Variants of a minibinder against acyl carrier protein

The target was acyl carrier protein from Bacillota: MFEEIKAIVAENLGADKDSITPETSFSEDLKADSLDLFEMVMAFEEHFGVDIPAEELEQLKTVGDVMSYVESHKA

The starting minibinder was: SESMAEVAAALRRVPELLEQLAQTSPRDTRRIMALLRQMRELARRVPSLRRRIHAIIRRAVRRFKRLRRELREAAAQ

Co-folded model of the target and the binder:
């Protein structure tokens, strides 16, 4: 799971996959803007088959936040 | 399950949202995100159109990223 998330983050945000940790912040560390994040979240939804409501999306600031969300909402 | 009425309503609504996106300044992040969220909600409610709407959203996002880049480059001259 973590490897898949890193691949999506690297592809969508242009980040070095090997430098990504659960503490990596999308906006602070990877400098993602709102459009980058929106597109990346859609990629997460498509890949993992999950639905991320807007209010949950605002709380997903790190790679670890995404991991936790997917783990708890994965069908 | 989705109904034919819901599908028809979504087919009417998507072009309206696209027109509003086309009229929105690439710097107006709040408006862009509000419109994209409405499109995403349609995809969630009408699964038969989900892949098509997602493709439209991705195309719109790429367009705004390109427009923002062009504005930055023009400002740097």
């Amino acid at each position: 799971m973590f490897e898949e998330i890193k691949a999506i983050v690297a592809e969508n945000l242009g980040a070095d996959k090997d430098s990504i940790t659960p503490e990596t912040s999308f906006s602070e560390d990877l400098k993602a803007d709102s459009l980058d994040l929106f597109e990346m979240v859609m990629a997460f939804e498509e890949h993992f088959g999950v639905d991320i409501p807007a209010e949950e999306l605002e709380q997903l600031k790190t790679v670890g936040d995404v991991m936790s969300y997917v783990e708890s909402h994965k069908a | 399950s989705e109904s034919m009425a819901e599908v028809a309503a979504a087919l009417r609504r998507v072009p309206e949202l696209l027109e509003q996106l086309a009229q929105t300044s690439p710097r107006d992040t709040r408006r862009i995100m509000a419109l994209l969220r409405q499109m995403r909600e349609l995809a969630r409610r009408v699964p038969s159109l989900r892949r098509r709407i997602h493709a439209i959203i991705r195309r719109a996002v790429r367009r705004f990223k390109r427009l923002r880049r062009e504005l930055r480059e023009a400002a740097a001259q």

All the structures and outcomes that follow are computed predictions, and none has been checked by measurement.

Round one paired H54F with R58K, and against the starting design it likely tied on binding. Phe54 kept the histidine's contact with the target's Met42 but only rested against Glu46, with no hydrogen bond. Lys58 preserved the salt bridge to target Glu46 and also reached Met42. The start remained the working design.

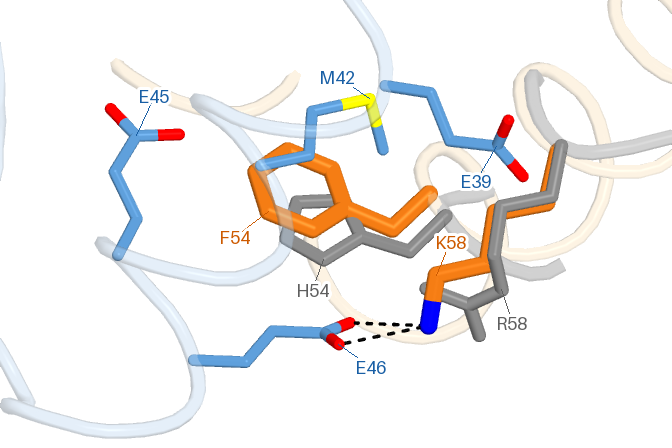
H54F and R58K near target Met42 and Glu46, with old side chains gray, new ones orange and target residues blue. Dashes in these pictures mark polar contacts in a single prediction; the discussion ignores those that don't recur across predictions.

In round two, T29N with R40K was predicted to be strongly favorable. Thr29 had only grazed the target's Ser34, whereas Asn29 hydrogen-bonded to it. Lys40 did what the arginine had done, lying against target Phe38, pairing with Glu45 and bonding to the Ile52 backbone. Elsewhere, binder Arg37 met target Ala54, and binder Arg44 lost its salt bridge to Asp51. Neither mutation could be credited alone, and both were carried forward.

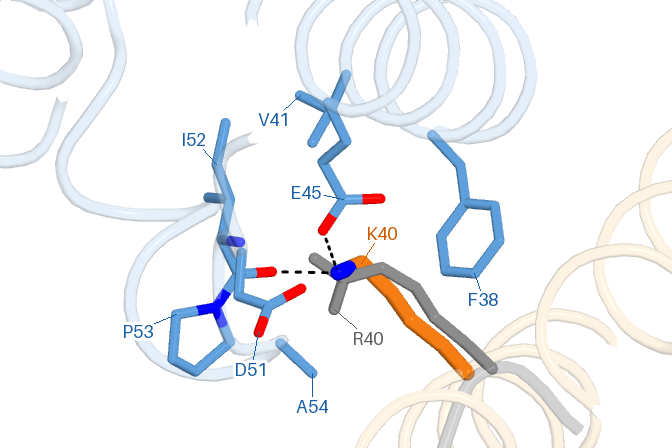
R40K beside target Phe38, Glu45 and Ile52.

Following V61I in round three, predicted affinity increased over the working design. The valine, on the binder's third helix, had touched the target's Leu35 and Glu39. Isoleucine, one carbon larger and similarly branched, also reached Phe38, probably filling that largely hydrophobic patch more snugly. The mutation was kept.

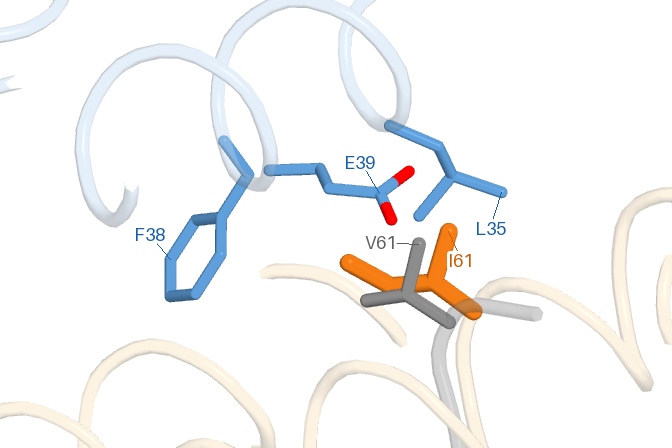
V61I among target Leu35, Phe38 and Glu39.

The computed outcome of K40T, in round four, was a loss. Threonine still touched the target's Phe38 from the binder's second helix, but the salt bridge to Glu45 and the bond to the Ile52 backbone disappeared. It was probably too short to reach these polar partners, and Lys40 stayed.

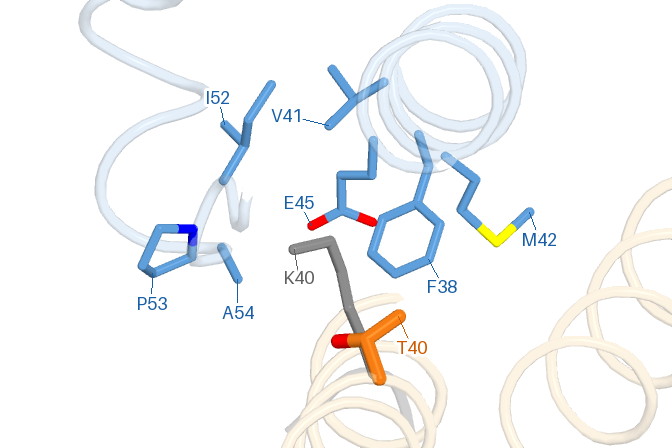
K40T with target Phe38, Glu45 and Ile52.

Round five combined K40Y and R68V, which likely lost to the working design by a wide margin. Tyr40 spread across the target's Phe38, Met42 and Ala54 and kept the Ile52 backbone bond, but held Glu45 by a hydrogen bond instead of a salt bridge. Val68 gave up the arginine's faint contact with target Asp33 and Leu35, and binder Glu41 came near the like-charged target Glu55. The blame could not be divided, and both mutations were dropped.

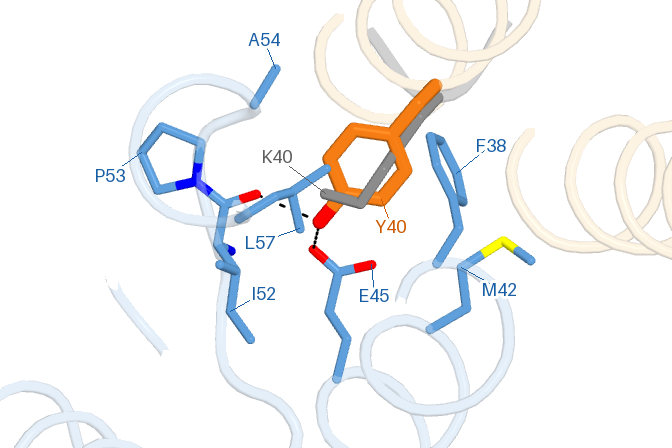
K40Y amid target Phe38, Met42, Glu45 and Ile52.

In round six, I61L was modelled as unfavorable. Leucine touched the same target residues as isoleucine, Leu35, Phe38 and Glu39, so those contacts did not explain the loss. Its different branching may have fitted less well, and binder Arg50 also lost a bond to the backbone of target Val50. Ile61 stayed.

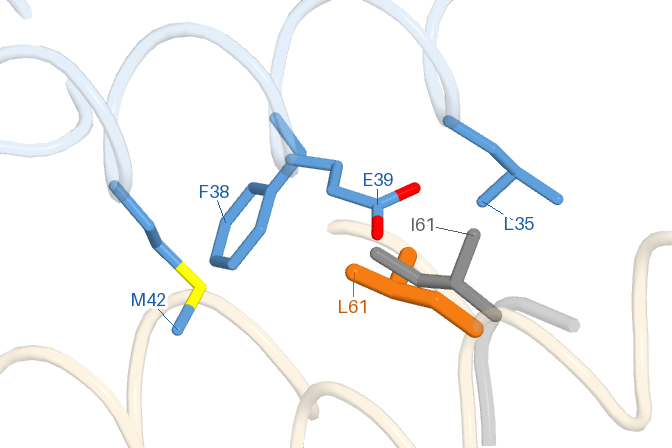
I61L next to target Leu35, Phe38 and Glu39.

With K40H and H54N in round seven, expected affinity was about maintained. His40 lost the lysine's salt bridge and backbone bond, yet still lay on the target's Phe38 and hydrogen-bonded to Glu45. Asn54 reproduced the histidine's contacts with target Met42 and Glu46. A hydrogen bond to Glu45 may thus have sufficed in this pairing, but the working design was unchanged.

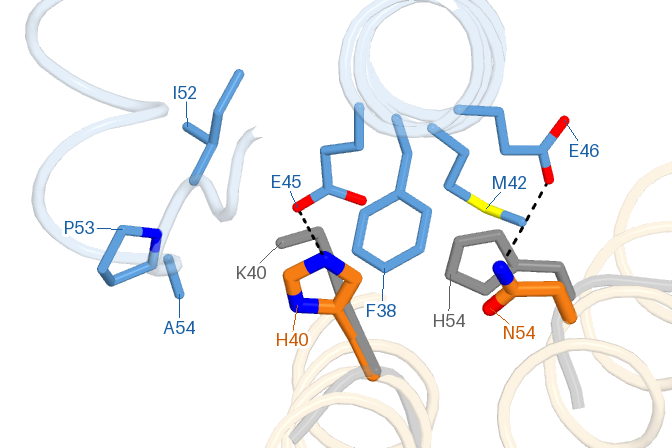
K40H and H54N facing target Phe38, Met42, Glu45 and Glu46.

The predicted result of round eight, R44H with R68V, was a large loss. His44 stayed against the target's loop residue Asp51 and added a hydrogen bond to it, while Val68 again made no lasting contact. These modest changes hardly accounted for the result. Sharing R68V with round five made that mutation a suspect, without proving the case. Neither mutation was kept.

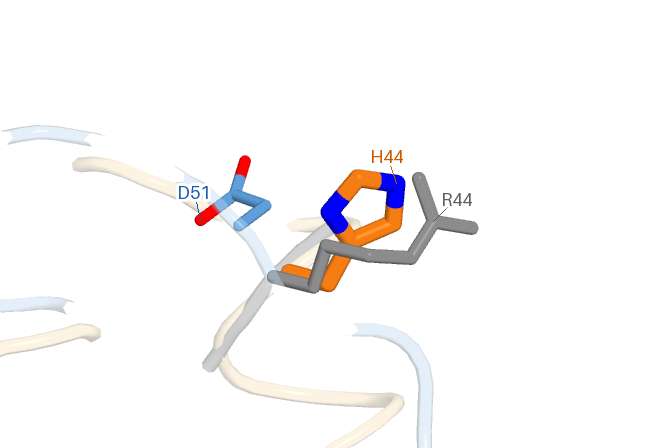
R44H beside target Asp51.

Round nine brought R37A, which likely beat the working design on binding. Arg37, on the binder's second helix, had leaned on the target's Ala54, whereas alanine only skimmed Ala54 and Phe38. No new interaction explained the gain, although alanine suits a helix and has no flexible side chain to immobilize on binding. Ala37 joined the working design.

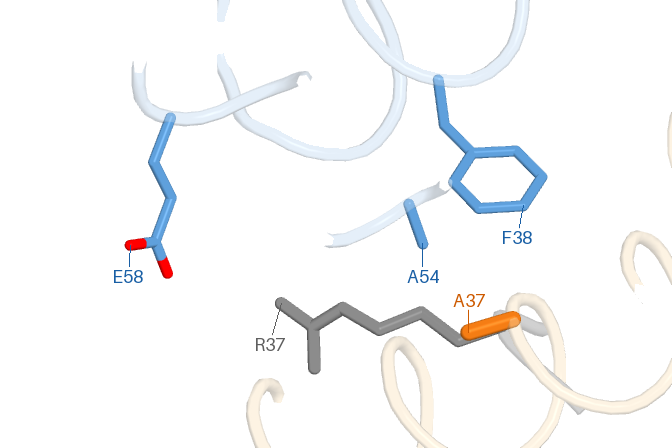
R37A near target Phe38, Ala54 and Glu58.

In round ten, R58N was computed to be unfavorable. The arginine had stretched along the target's Glu39 and Met42 and formed a salt bridge with Glu46. The short, neutral asparagine scarcely reached that surface, suggesting that this acidic stretch called for length and positive charge. Arg58 stayed.

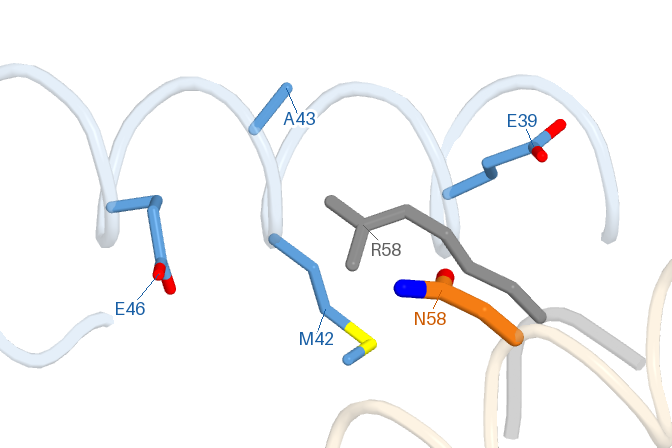
R58N opposite target Glu39, Met42 and Glu46.

After F64M in round eleven, predicted affinity held roughly level. The flexible methionine settled against the target's Leu35, which the phenylalanine had only brushed. The added contact brought no evident benefit, and the mutation was not taken up.

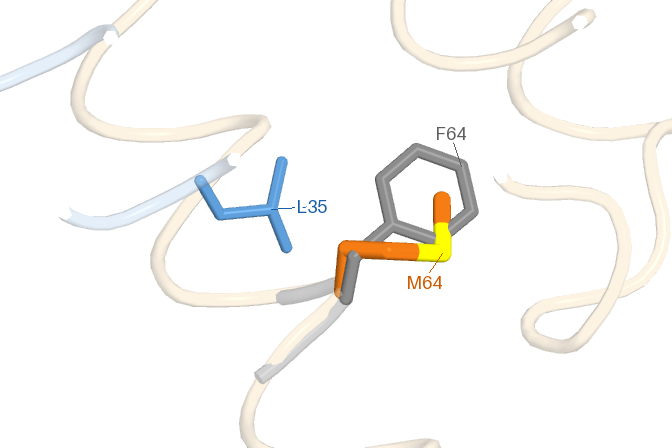
F64M beside target Leu35.

The modelled outcome of H54T, in round twelve, was essentially no change. Threonine gave up the histidine's hydrogen bond to the target's Glu46 and most of its contact with Met42, which suggested that these interactions contributed little. The working design kept His54.

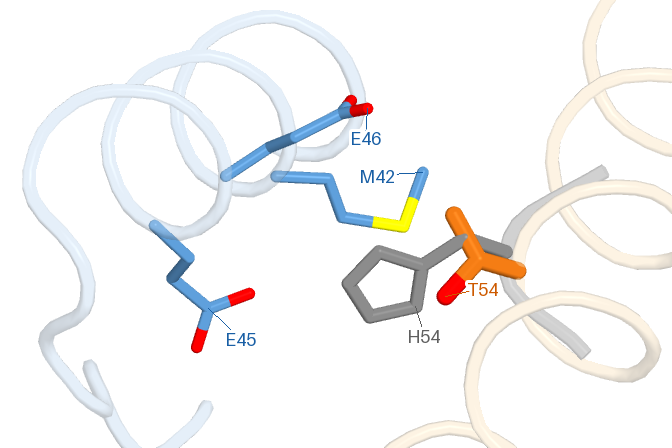
H54T with target Met42, Glu45 and Glu46.

Round thirteen's N29Y likely lost heavily on binding against the working design. Tyrosine exchanged the asparagine's hydrogen bond to the target's Ser34 for bonds to Asp33 and the Leu35 backbone. Farther away, binder His54 lost its bond to target Glu46, and binder Arg58 and Arg62 let go of target Glu39. The bulky ring may have shifted how the binder sat, and Asn29 stayed.

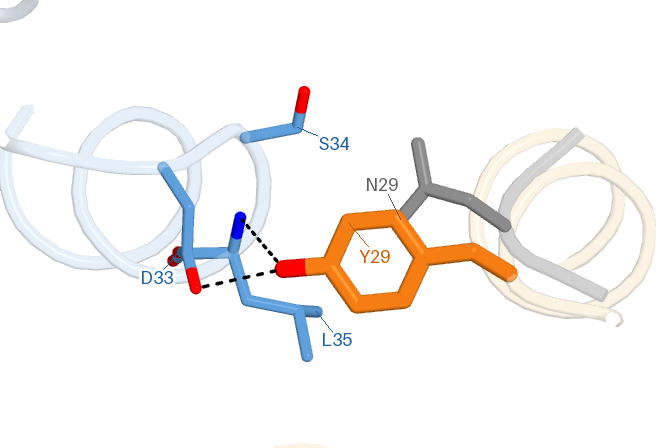
N29Y alongside target Asp33, Ser34 and Leu35.

In round fourteen, E2D had no appreciable predicted effect. This position lay in a loop at the binder's amino terminus, where neither acidic side chain made lasting contact with the target. The mutation was left out.

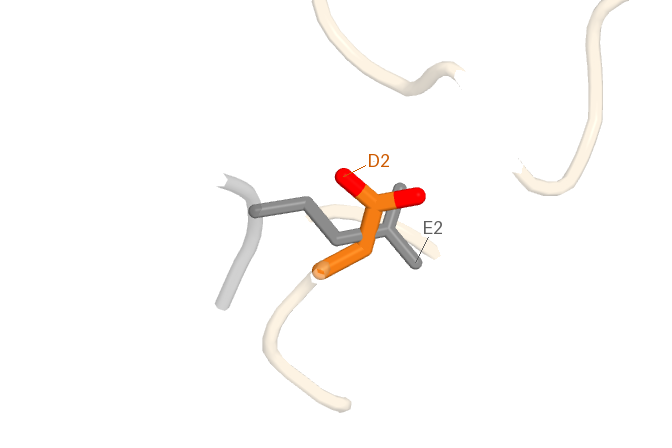
E2D, with no target residue near enough to be drawn.

Following K40N and I57F in round fifteen, computed affinity decreased sharply. Asn40 still touched the target's Phe38 but no longer held Glu45 or the Ile52 backbone. Binder Ile57 had nestled against target Phe38 and Met42, whereas Phe57 found no stable contact, perhaps because its ring did not fit. Either mutation could have done the damage, and both were discarded.

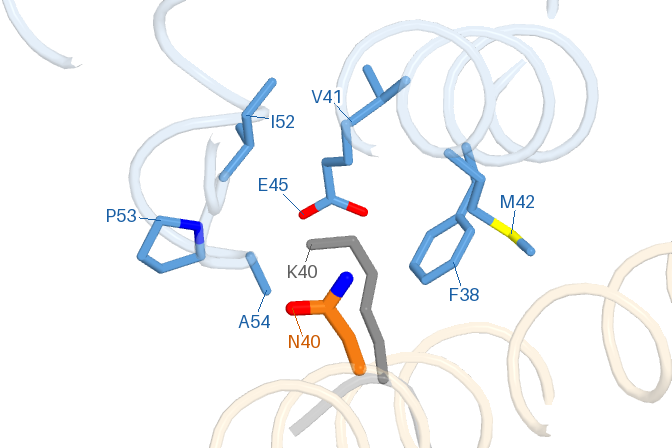
K40N near target Phe38, Glu45 and Ile52.

The expected result of E41D, in round sixteen, was no real change in binding. Although it sat next to Lys40 on the binder's second helix, neither the glutamate nor the shorter aspartate engaged the target consistently. Glu41 was retained.

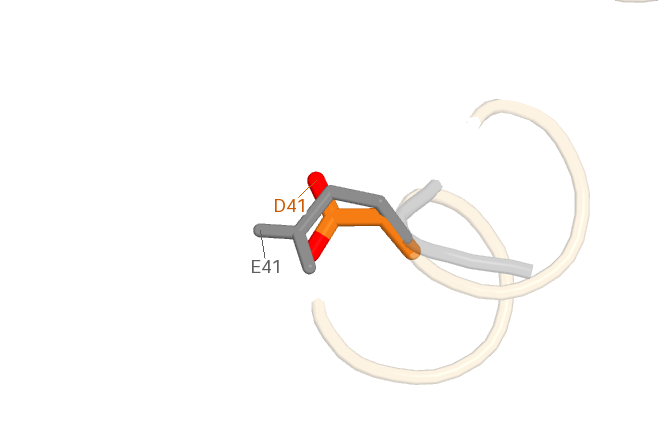
E41D, with no target residue within drawing range.

Round seventeen joined R50K with R68W, and likely fell far behind the working design on binding. Lys50 kept the salt bridge to the target's Asp51 and added a bond to the Val50 backbone, while Trp68 lay against target Leu35, which the arginine had barely reached. The contacts did not explain the loss. Once again, though, a steep drop accompanied removal of binder Arg68, whose charge may have helped near this acidic target. Neither mutation went forward.

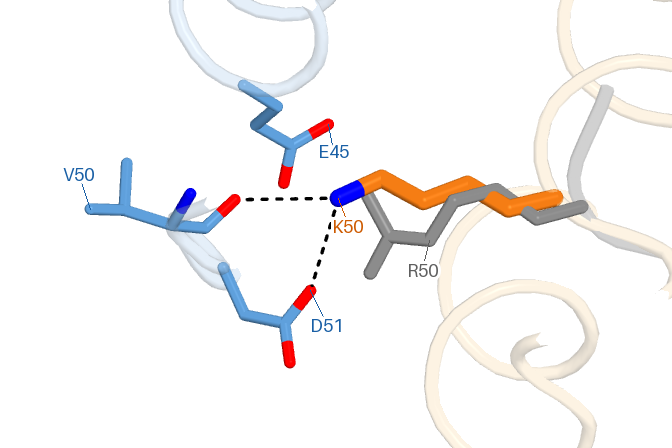
R50K beside target Glu45, Val50 and Asp51.

In round eighteen, M33S with K65R was predicted to be strongly unfavorable. Met33 had covered the target's Ser34 and Phe38, but serine left Phe38 altogether, and binder Asn29 lost its bond to Ser34. Arg65 kept the lysine's contacts with target Leu35 and Asp36 and added a salt bridge to Glu39. Lost hydrophobic packing seemed the likelier cause, though it was not isolated, and the pair was set aside.

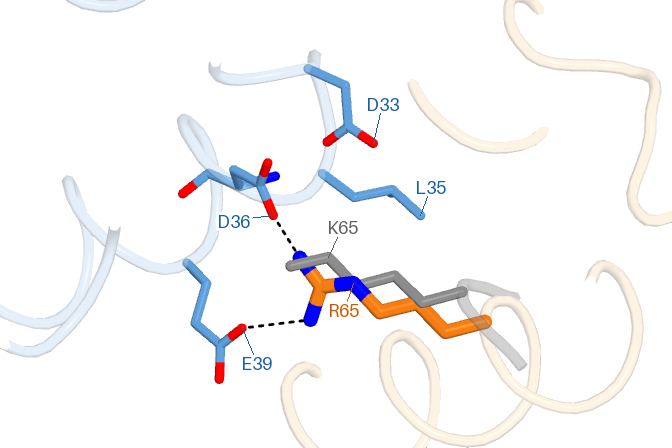
K65R among target Leu35, Asp36 and Glu39.

With H54Y in round nineteen, modelled affinity was about maintained. Tyrosine stayed on the target's Met42 and hydrogen-bonded to Glu45 where histidine had bonded to Glu46. This again suggested a tolerant position, and His54 remained.

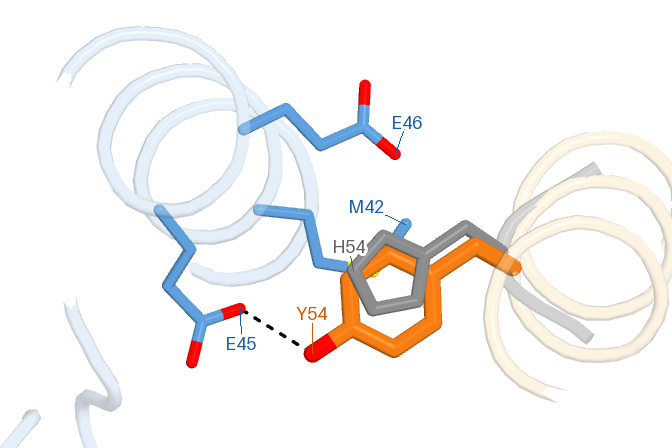
H54Y facing target Met42, Glu45 and Glu46.

The best design overall was therefore the one from round nine, which carried T29N, R37A, R40K and V61I and was predicted to bind far better than the start.

Its sequence was: SESMAEVAAALRRVPELLEQLAQTSPRDNRRIMALLAQMKELARRVPSLRRRIHAIIRRAIRRFKRLRRELREAAAQ

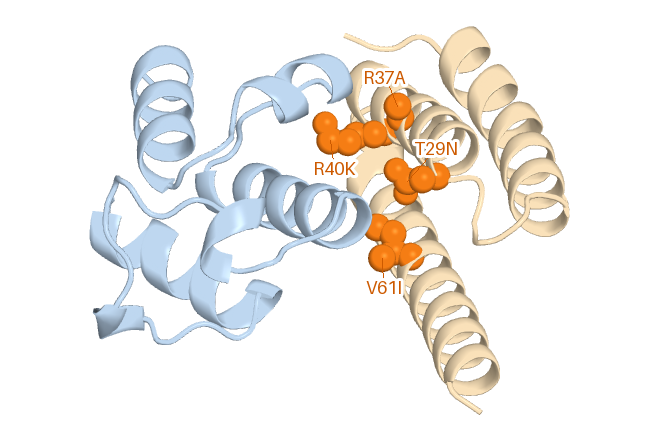
The final complex, with the target pale blue, the binder pale orange and side chains that differ from the start as orange spheres.

So what did this target want from a binder? The predictions favored hydrophobic cover for its Leu35, Phe38 and Met42, supplied by binder Met33, Leu36, Ile57 and Ile61, with isoleucine preferred to both valine and leucine at 61. Around that patch they favored long, positive side chains facing the target's acids: binder Lys40 to Glu45, Arg50 to Asp51, Arg58 to Glu46, Arg62 to Glu39 and Lys65 to Asp36. They also favored a compact hydrogen-bonding asparagine at binder position 29, facing target Ser34, and alanine over arginine at 37. Binder position 54 accepted varied side chains, and the mutations tried at 2, 41 and 64 made little difference.

The predictions argued against short, neutral side chains at binder positions 40 and 58, and against a bulky ring at 29. Less certainly, because those mutations came in pairs, they argued against shrinking the binder's Met33, enlarging Ile57 or replacing Arg68. Extra contacts alone were no guarantee of better predicted binding.